# Shaping a minibinder for a Spirochaetaceae oxidase-like protein

A bulky tryptophan, sitting on a helix beside a phenylalanine, is the most distinctive residue of this site. The target is a pyridoxamine 5'-phosphate oxidase N-terminal domain-containing protein from Spirochaetaceae, and the binder is a helical design of 78 residues. Every structure and every verdict on binding here comes from computation, with no experiment behind it.

Target sequence, possibly one domain of the protein: MNSRELLDALERVLDSSSRGVMATVDSQGGPRLRWMVAGTLRGASGYVYAVTSPGFRKVAELDKNPRVSWMFQDEKMDEIIHLRGEARVVDNPSLKADVLEAIGKDLANFWRANAMESDLVVIETVPDEIEVFSVSRGERTRASLAE

Starting binder: MTEQERRVRRLVLEKMMLFMGVDEDDMSEEEREKMYKQAEAFAKVLLENGIYNEKSIFSLALLFLAQGIEALREYLKQ

Modelled complex:
């Protein structure tokens, strides 16, 4: 697979299953993992987006250490994606509206019609590496996305 | 409480935590209490409107978290 095909796989997997595992580094240097809904945006290829409350621990952890890893899988466990990069907390109303539409696509018409203010913040992951493992083909392909 | 009501209450909390990216162990006592109060209010509205399926609960959880209980009630009256 080439870089474009790896990014297509990310979009395909997140379209079929929006749930991933996000790993962050806590203040003691240890990993913390959680299940989290994530999505992608058109025009930001490879970027991973989520929402959360600004008061939760992971927001402070990202301020101290922005390194993150994500793991995604499709519902059939055939494609497994590892994405690494740096995450940042973004408070931008236009971006937040786009992200809510992307992760809440079952109600996409609602999100498009309703501009809103919310206390939620966006977590934006800028990727520097993606890896796709195809279980059925036994193939693993990795690409650097830095720059 | 019925089995269906118990399932809805459990699903509500699960979906809210999934969107926010938190486990119970990652929340302070105050955050947990707030989350549980919000989940109860959300579940009550769903049950009043006969909404029990997981896909609807998933979609409406994001609406509730982003816009609150009154926006949820308004959406459901349409």
């Amino acid at each position: 697979m080439n870089s474009r095909e790896l990014l297509d796989a990310l979009e395909r997997v997140l379209d079929s299953s929006s749930r991933g595992v996000m790993a962050t580094v806590d203040s003691q240097g240890g990993p913390r993992l959680r299940w989290m809904v994530a999505g992608t945006l058109r025009g930001a290829s490879g970027y991973v987006y989520a929402v959360t409350s600004p008061g939760f621990r992971k927001v402070a952890e990202l301020d101290k250490n922005p390194r993150v890893s994500w793991m995604f899988q499709d519902e059939k466990m055939d494609e497994i994606i590892h994405l690494r990069g740096e995450a940042r907390v973004v408070d931008n109303p236009s971006l937040k509206a786009d992200v809510l539409e992307a992760i809440g696509k079952d109600l996409a018409n609602f999100w498009r019609a309703n501009a809103m203010e919310s206390d939620l913040v966006v977590i934006e992951t800028v990727p520097d590496e993606i890896e796709v493992f195809s279980v059925s083909r036994g193939e693993r392909t990795r690409a650097s996305l830095a720059e | 409480m019925t089995e269906q009501e118990r399932r809805v209450r459990r699903l509500v909390l699960e979906k809210m935590m999934l969107f926010m990216g938190v486990d119970e162990d990652d929340m302070s006592e105050e955050e947990r209490e707030k989350m549980y109060k919000q989940a109860e209010a959300f579940a009550k509205v769903l049950l009043e409107n006969g909404i029990y399926n997981e896909k609807s609960i998933f979609s409406l959880a994001l609406l509730f978290l982003a816009q609150g209980i009154e926006a949820l009630r308004e959406y459901l009256k349409q």

All substitutions are in the binder. Each mutant is compared with the parent sequence, meaning the best design up to that point.

## The target's tryptophan and neighboring strands

L62A is predicted to be strongly deleterious. From binder helix 3, L62 nestles against the target's L100, I103 and W111, whereas alanine only grazes W111. Binder M20 also loses target V51. The likely cause is that a methyl group leaves this hydrophobic patch largely unfilled.

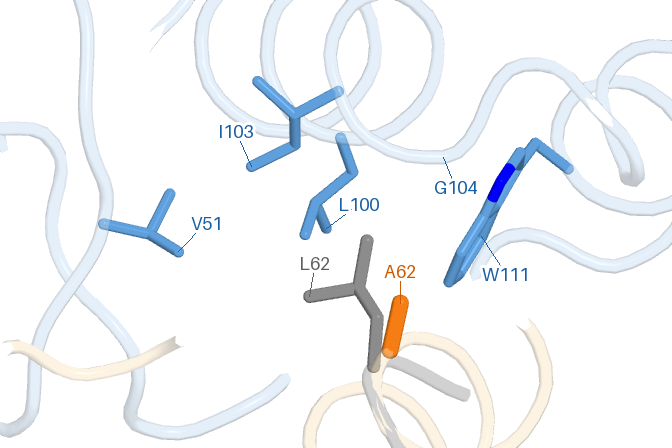
L62A near target L100, I103 and W111, with the old side chain in gray, the new one in orange and target residues in blue. Dashes in these pictures mark polar contacts in a single prediction; the text goes by what most predictions agree on, which may be fewer bonds.

F19I is predicted to be beneficial, and it becomes the parent sequence. In helix 1, the phenylalanine rests on target V37 and I103, while isoleucine just brushes M36, V37 and V51. Binder M20 loses target V51 here too. The contacts don't explain the gain, though a smaller side chain might let the helix settle more comfortably.

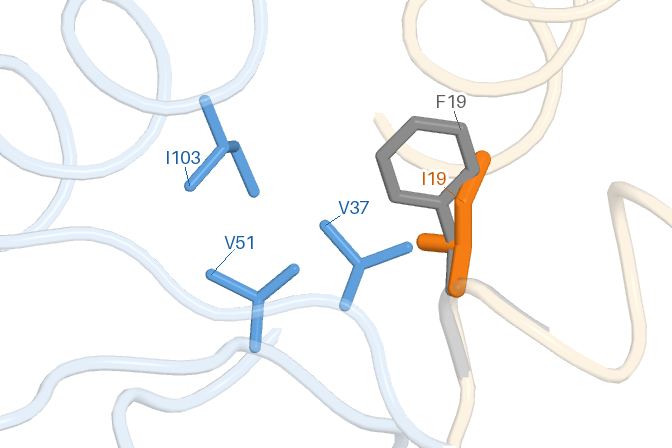
F19I with target V37, V51 and I103.

Next door, the prediction for L18I is deleterious. Binder L18 lies across target R19, W35, M36 and V37, and forms a backbone-to-backbone hydrogen bond with V37. Isoleucine keeps that bond and the packing with W35 and V37, but gives up R19 and M36. Branching closer to the backbone apparently suits this strand surface less well.

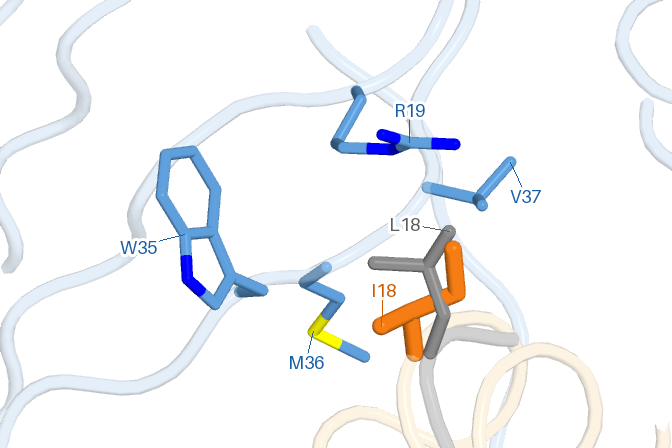
L18I with target R19, W35, M36 and V37.

## Helix 2 and the end of helix 1

L47I is predicted to be neutral, so the parent sequence stays. Neither side chain at this helix 2 position touches the target consistently, and the binder seems to tolerate the conservative swap.

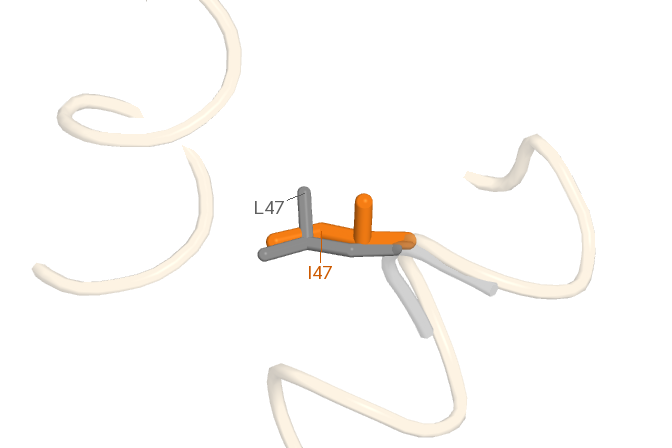
L47I, with no target residue near enough to draw.

Together, M20L+E31Q are predicted to be beneficial, and both join F19I in the parent sequence. At the end of helix 1, leucine retains methionine's backbone hydrogen bonds to target T52 and K58 and its packing with T52 and F56, while dropping S53 and L120. In helix 2, Q31 still leans on target F56 and adds a hydrogen bond to the backbone of G55. An amide can donate to a backbone carbonyl as a carboxylate cannot, which may help, but neither substitution is tested alone.

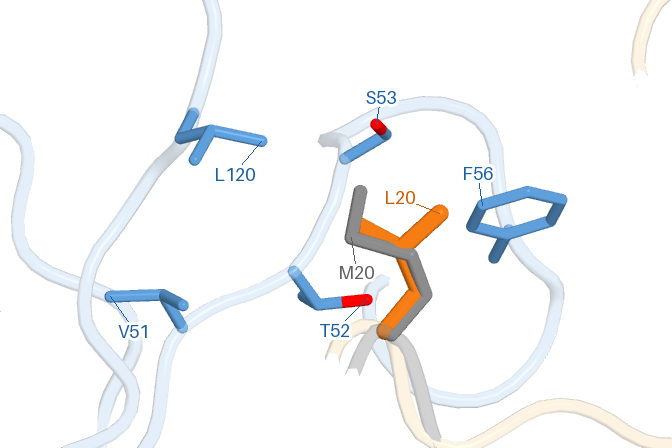
M20L with target V51, T52, S53, F56 and L120.

## Helix 3 and its surroundings

R32A+L63A comes out deleterious in the prediction. Binder position 32, in helix 2, has no lasting target contact in either form. L63 spans target L107, F110 and W111, and alanine retains only F110. Binder L18 also loses target M36, and binder A66 loses its hydrogen bond to target S118. Binder D26 gains hydrogen bonds to target R57 and K58 and a salt bridge with K58, evidently too little to compensate. Reduced hydrophobic coverage is a plausible cause, although R32A may contribute.

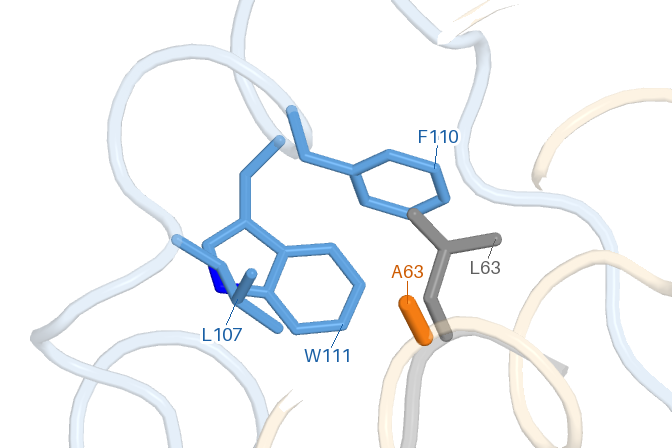
L63A with target L107, F110 and W111.

With L62Q, the predicted effect is strongly deleterious. Glutamine hydrogen-bonds to the backbone of target I103, but leucine's packing with L100, I103 and W111 disappears. Since glutamine is roughly leucine's size, this suggests the position needs nonpolar character as well as volume.

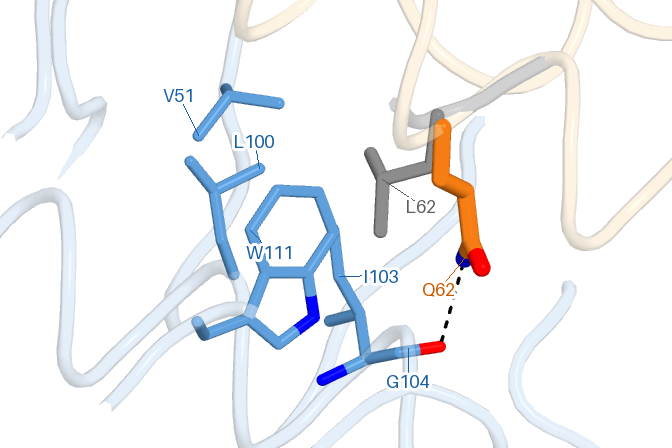
L62Q with target V51, L100, I103, G104 and W111.

K15D+L63A is predicted to be deleterious. In helix 1, K15 sits near the like-charged target R19; aspartate removes that pairing without forming a stable contact of its own. A63 reaches target F110 and W111 but loses L107. Both mutants containing L63A fall behind, which points toward keeping leucine, though any benefit or cost of K15D remains hidden.

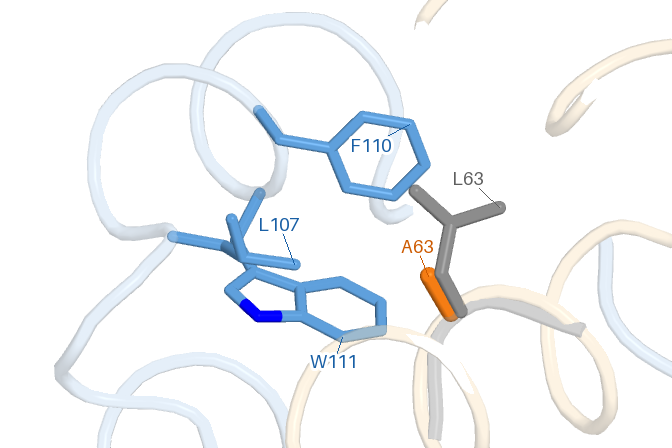
L63A with target L107, F110 and W111.

The pair R32A+L72V is also predicted to be deleterious. Neither position, in helices 2 and 4 respectively, holds a target contact before or after. Yet binder L63 loses target L107 and binder Q67 loses target F110, even as binder D26 gains a backbone hydrogen bond with target R57 and a salt bridge with K58. The effect may travel through the binder's own fold, and it can't be assigned to either substitution.

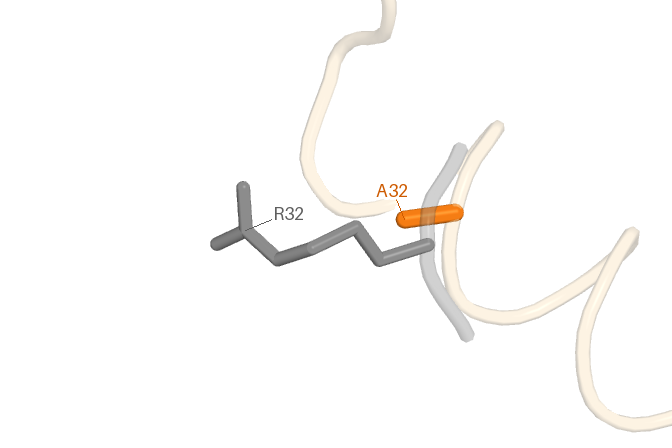
R32A, with no target residue close enough to show.

## The loop after helix 1

D26N is predicted to be deleterious. In the parent sequence, this loop aspartate forms a salt bridge with target R57. Asparagine makes only glancing contact with target R34, F56 and R57, while binder K55 picks up packing with target D106. The two side chains are nearly the same shape, so the missing negative charge is the natural explanation.

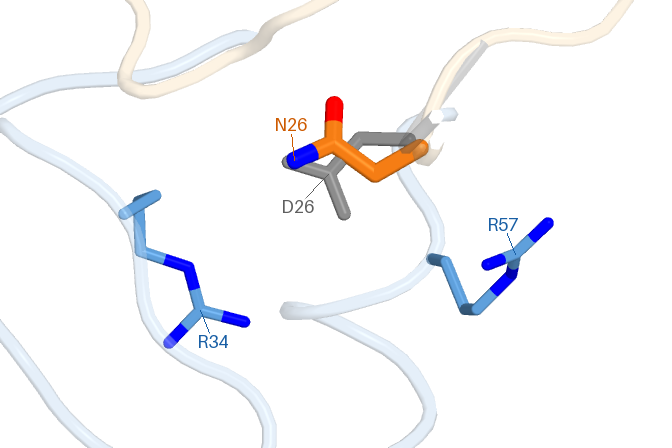
D26N with target R34 and R57.

For V22G, the predicted result is neutral, and valine is retained. V22 sits against target F56, whereas glycine scarcely meets F56 and K58. Binder D26 gains packing with target F56 and R57 and a backbone hydrogen bond with R57, while binder L18 loses target M36. The loop may rearrange enough to make up for the missing side chain.

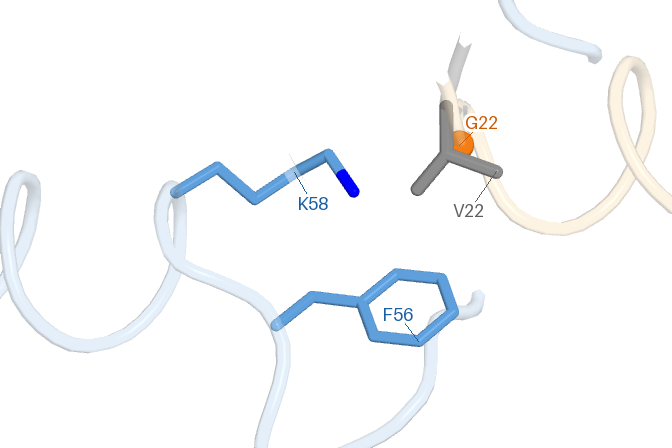
V22G with target F56 and K58.

## The binding faces of helices 1 and 3

L65F is predicted to be strongly deleterious. Both side chains at this helix 3 position only skim target S118 and L120, but their neighbors change. Binder L62 and A66 both lose target L100, and A66 loses its backbone hydrogen bond to target S118. The ring probably pushes helix 3 out of place, showing how a residue with little direct contact can still matter.

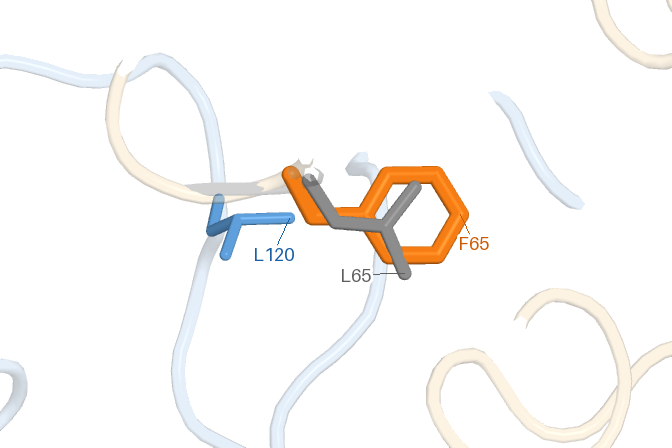
L65F with target L120.

L20F+L60F is neutral in the prediction and is not carried forward. F20 keeps leucine's backbone hydrogen bonds to target T52 and K58 and its packing with T52 and F56, and extends to S53 and L120. In helix 3, F60 reaches target L107, where L60 had no regular contact. Both rings seem to fit without an overall gain, although opposing effects could be cancelling.

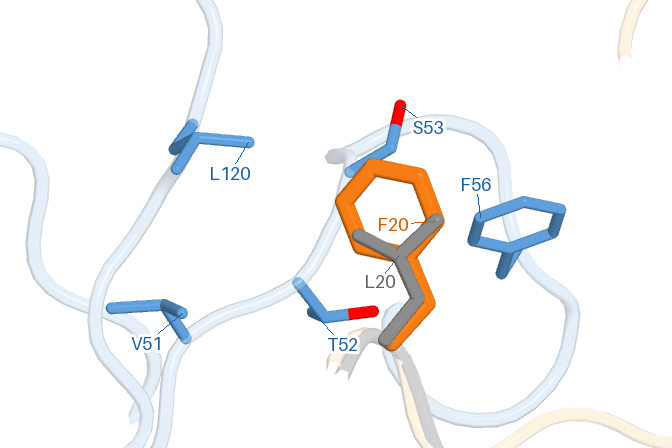
L20F with target V51, T52, S53, F56 and L120.

A strongly deleterious effect is predicted for L18F. Phenylalanine keeps target R19 and W35 and the backbone bond with V37, but loses the packing with M36 and V37. Binder Q67 gains a hydrogen bond to the backbone of target N114. A flat, rigid ring presumably cannot follow the strand surface as leucine does.

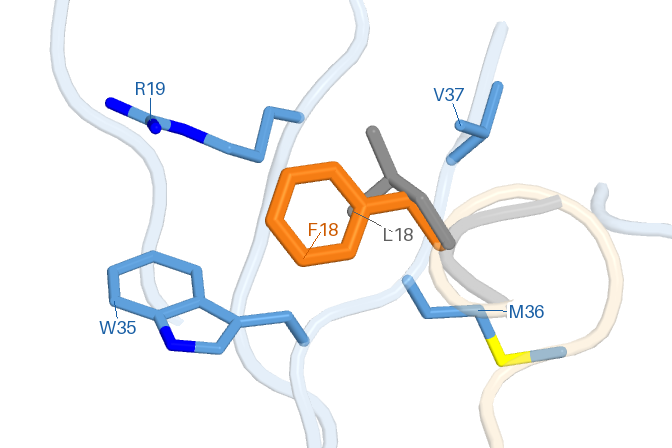
L18F with target R19, W35, M36 and V37.

L18V+F58N is predicted to be deleterious. Valine preserves target R19, W35 and M36 and the backbone bond, but no longer packs with V37. In helix 3, F58 also covers target V37, and asparagine makes no lasting contact. Exposing V37 from both sides is a reasonable explanation, though the two contributions can't be separated.

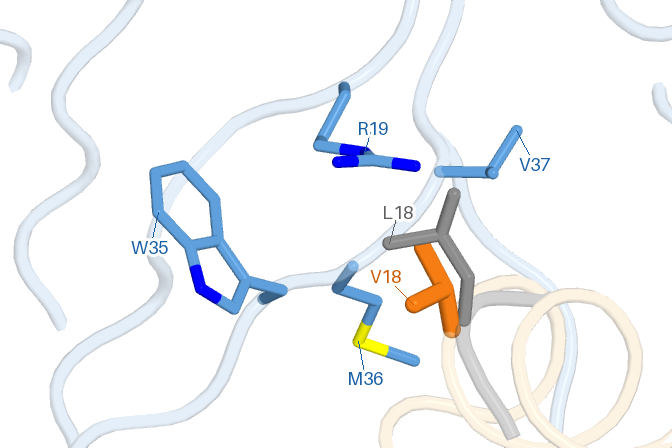
L18V with target R19, W35, M36 and V37.

## The target's arginines and hydrophobic patch

D26K is predicted to be strongly deleterious. The salt bridge with target R57 gives way to a lysine lying against the target's R32 and R57, both positive. Binder D25 loses its backbone hydrogen bond to target R57, and binder Q31 leaves target F56. Repulsion likely explains why reversing the charge costs more than removing it.

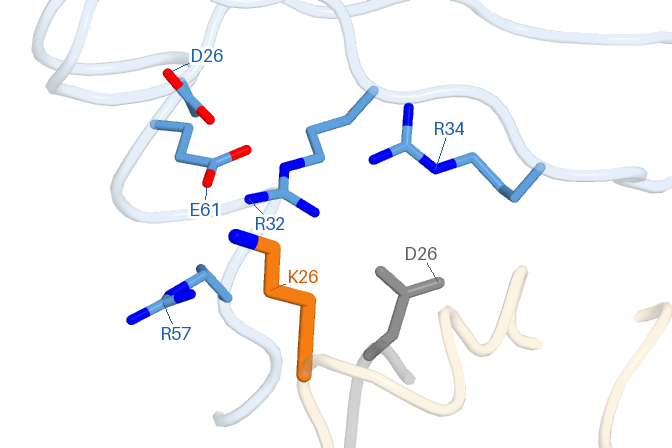
Binder D26K with the target's own D26, R32, R34, R57 and E61.

For D25G+L62K, the prediction is again strongly deleterious. Glycine preserves the loop's backbone hydrogen bond from position 25 to target R57. K62 touches target I103 and hydrogen-bonds to its backbone, but abandons L100 and W111. Binder Q67 shifts from target F110 to W111, binder L63 loses target L107, and binder I19 gains target V37. Given L62A and L62Q, losing the leucine is the likelier cause, though D25G is not tested alone.

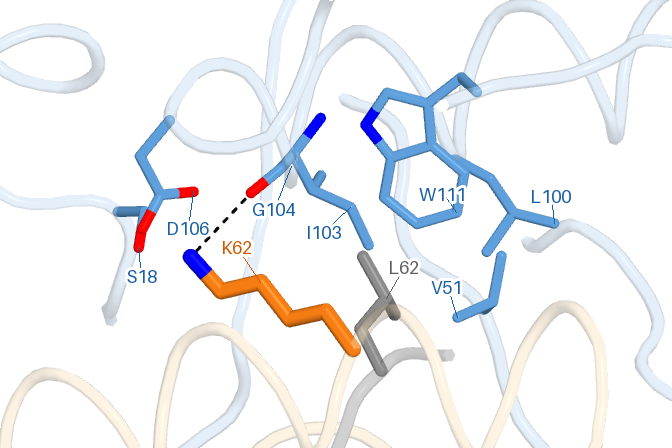
L62K with target S18, V51, L100, I103, G104, D106 and W111.

D26A is predicted to be deleterious. Alanine hardly reaches target R57, so the salt bridge goes, along with the backbone hydrogen bond from binder D25 to that arginine. As with asparagine, an uncharged side chain seems to leave the loop less well anchored.

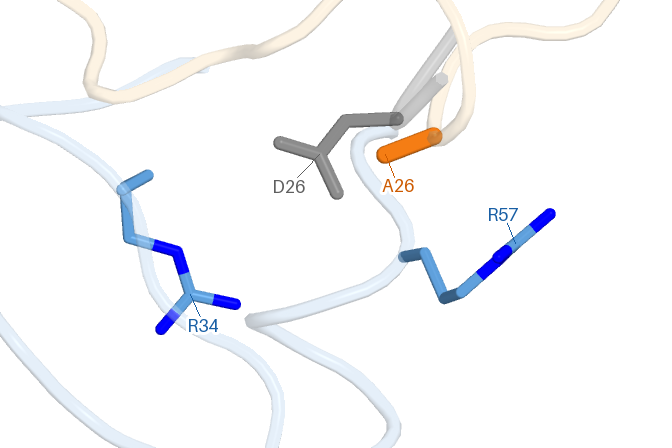
D26A with target R34 and R57.

## What this target wants

The best design overall carries F19I+M20L+E31Q. Its predicted binding is far better than that of the starting binder, and its interface is modelled with confidence.

Final binder: MTEQERRVRRLVLEKMMLILGVDEDDMSEEQREKMYKQAEAFAKVLLENGIYNEKSIFSLALLFLAQGIEALREYLKQ

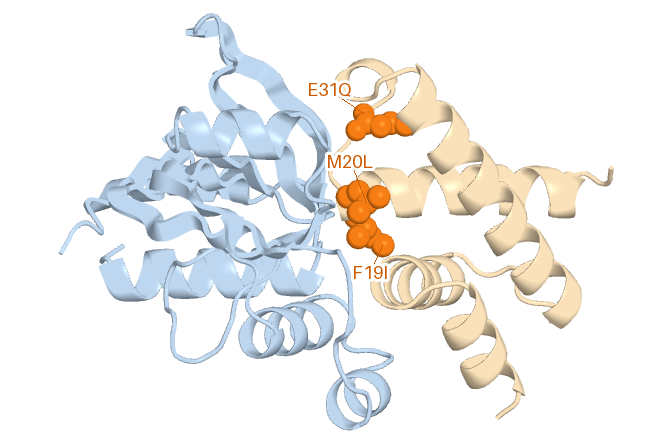
The final complex, with the target in pale blue, the binder in pale orange and side chains that differ from the start as orange spheres.

The predictions favor leucine at binder position 62, against target L100, I103 and W111, and disfavor small, polar or charged replacements. Binder L63 extends this coverage to target L107 and F110, though its support comes only from paired substitutions. At binder position 65, leucine is much preferred to phenylalanine.

Along the target's strands, the predictions favor leucine at binder position 18 over isoleucine or phenylalanine, with its backbone bonded to target V37 and binder F58 covering the same valine. At position 19, isoleucine beats the larger ring.

Around target F56, the favored combination is binder L20 with Q31. Position 20 keeps its backbone hydrogen bonds with every hydrophobic side chain tried, and position 22 tolerates glycine. Binder position 26 does best as aspartate, paired with target R57; neutral residues there are disfavored, and a positive charge more so.

Across the site, the predictions favor hydrophobic side chains that fit closely and an acid facing the target's arginine. They argue against trading the central packing for a new hydrogen bond, or adding bulk that displaces neighboring contacts.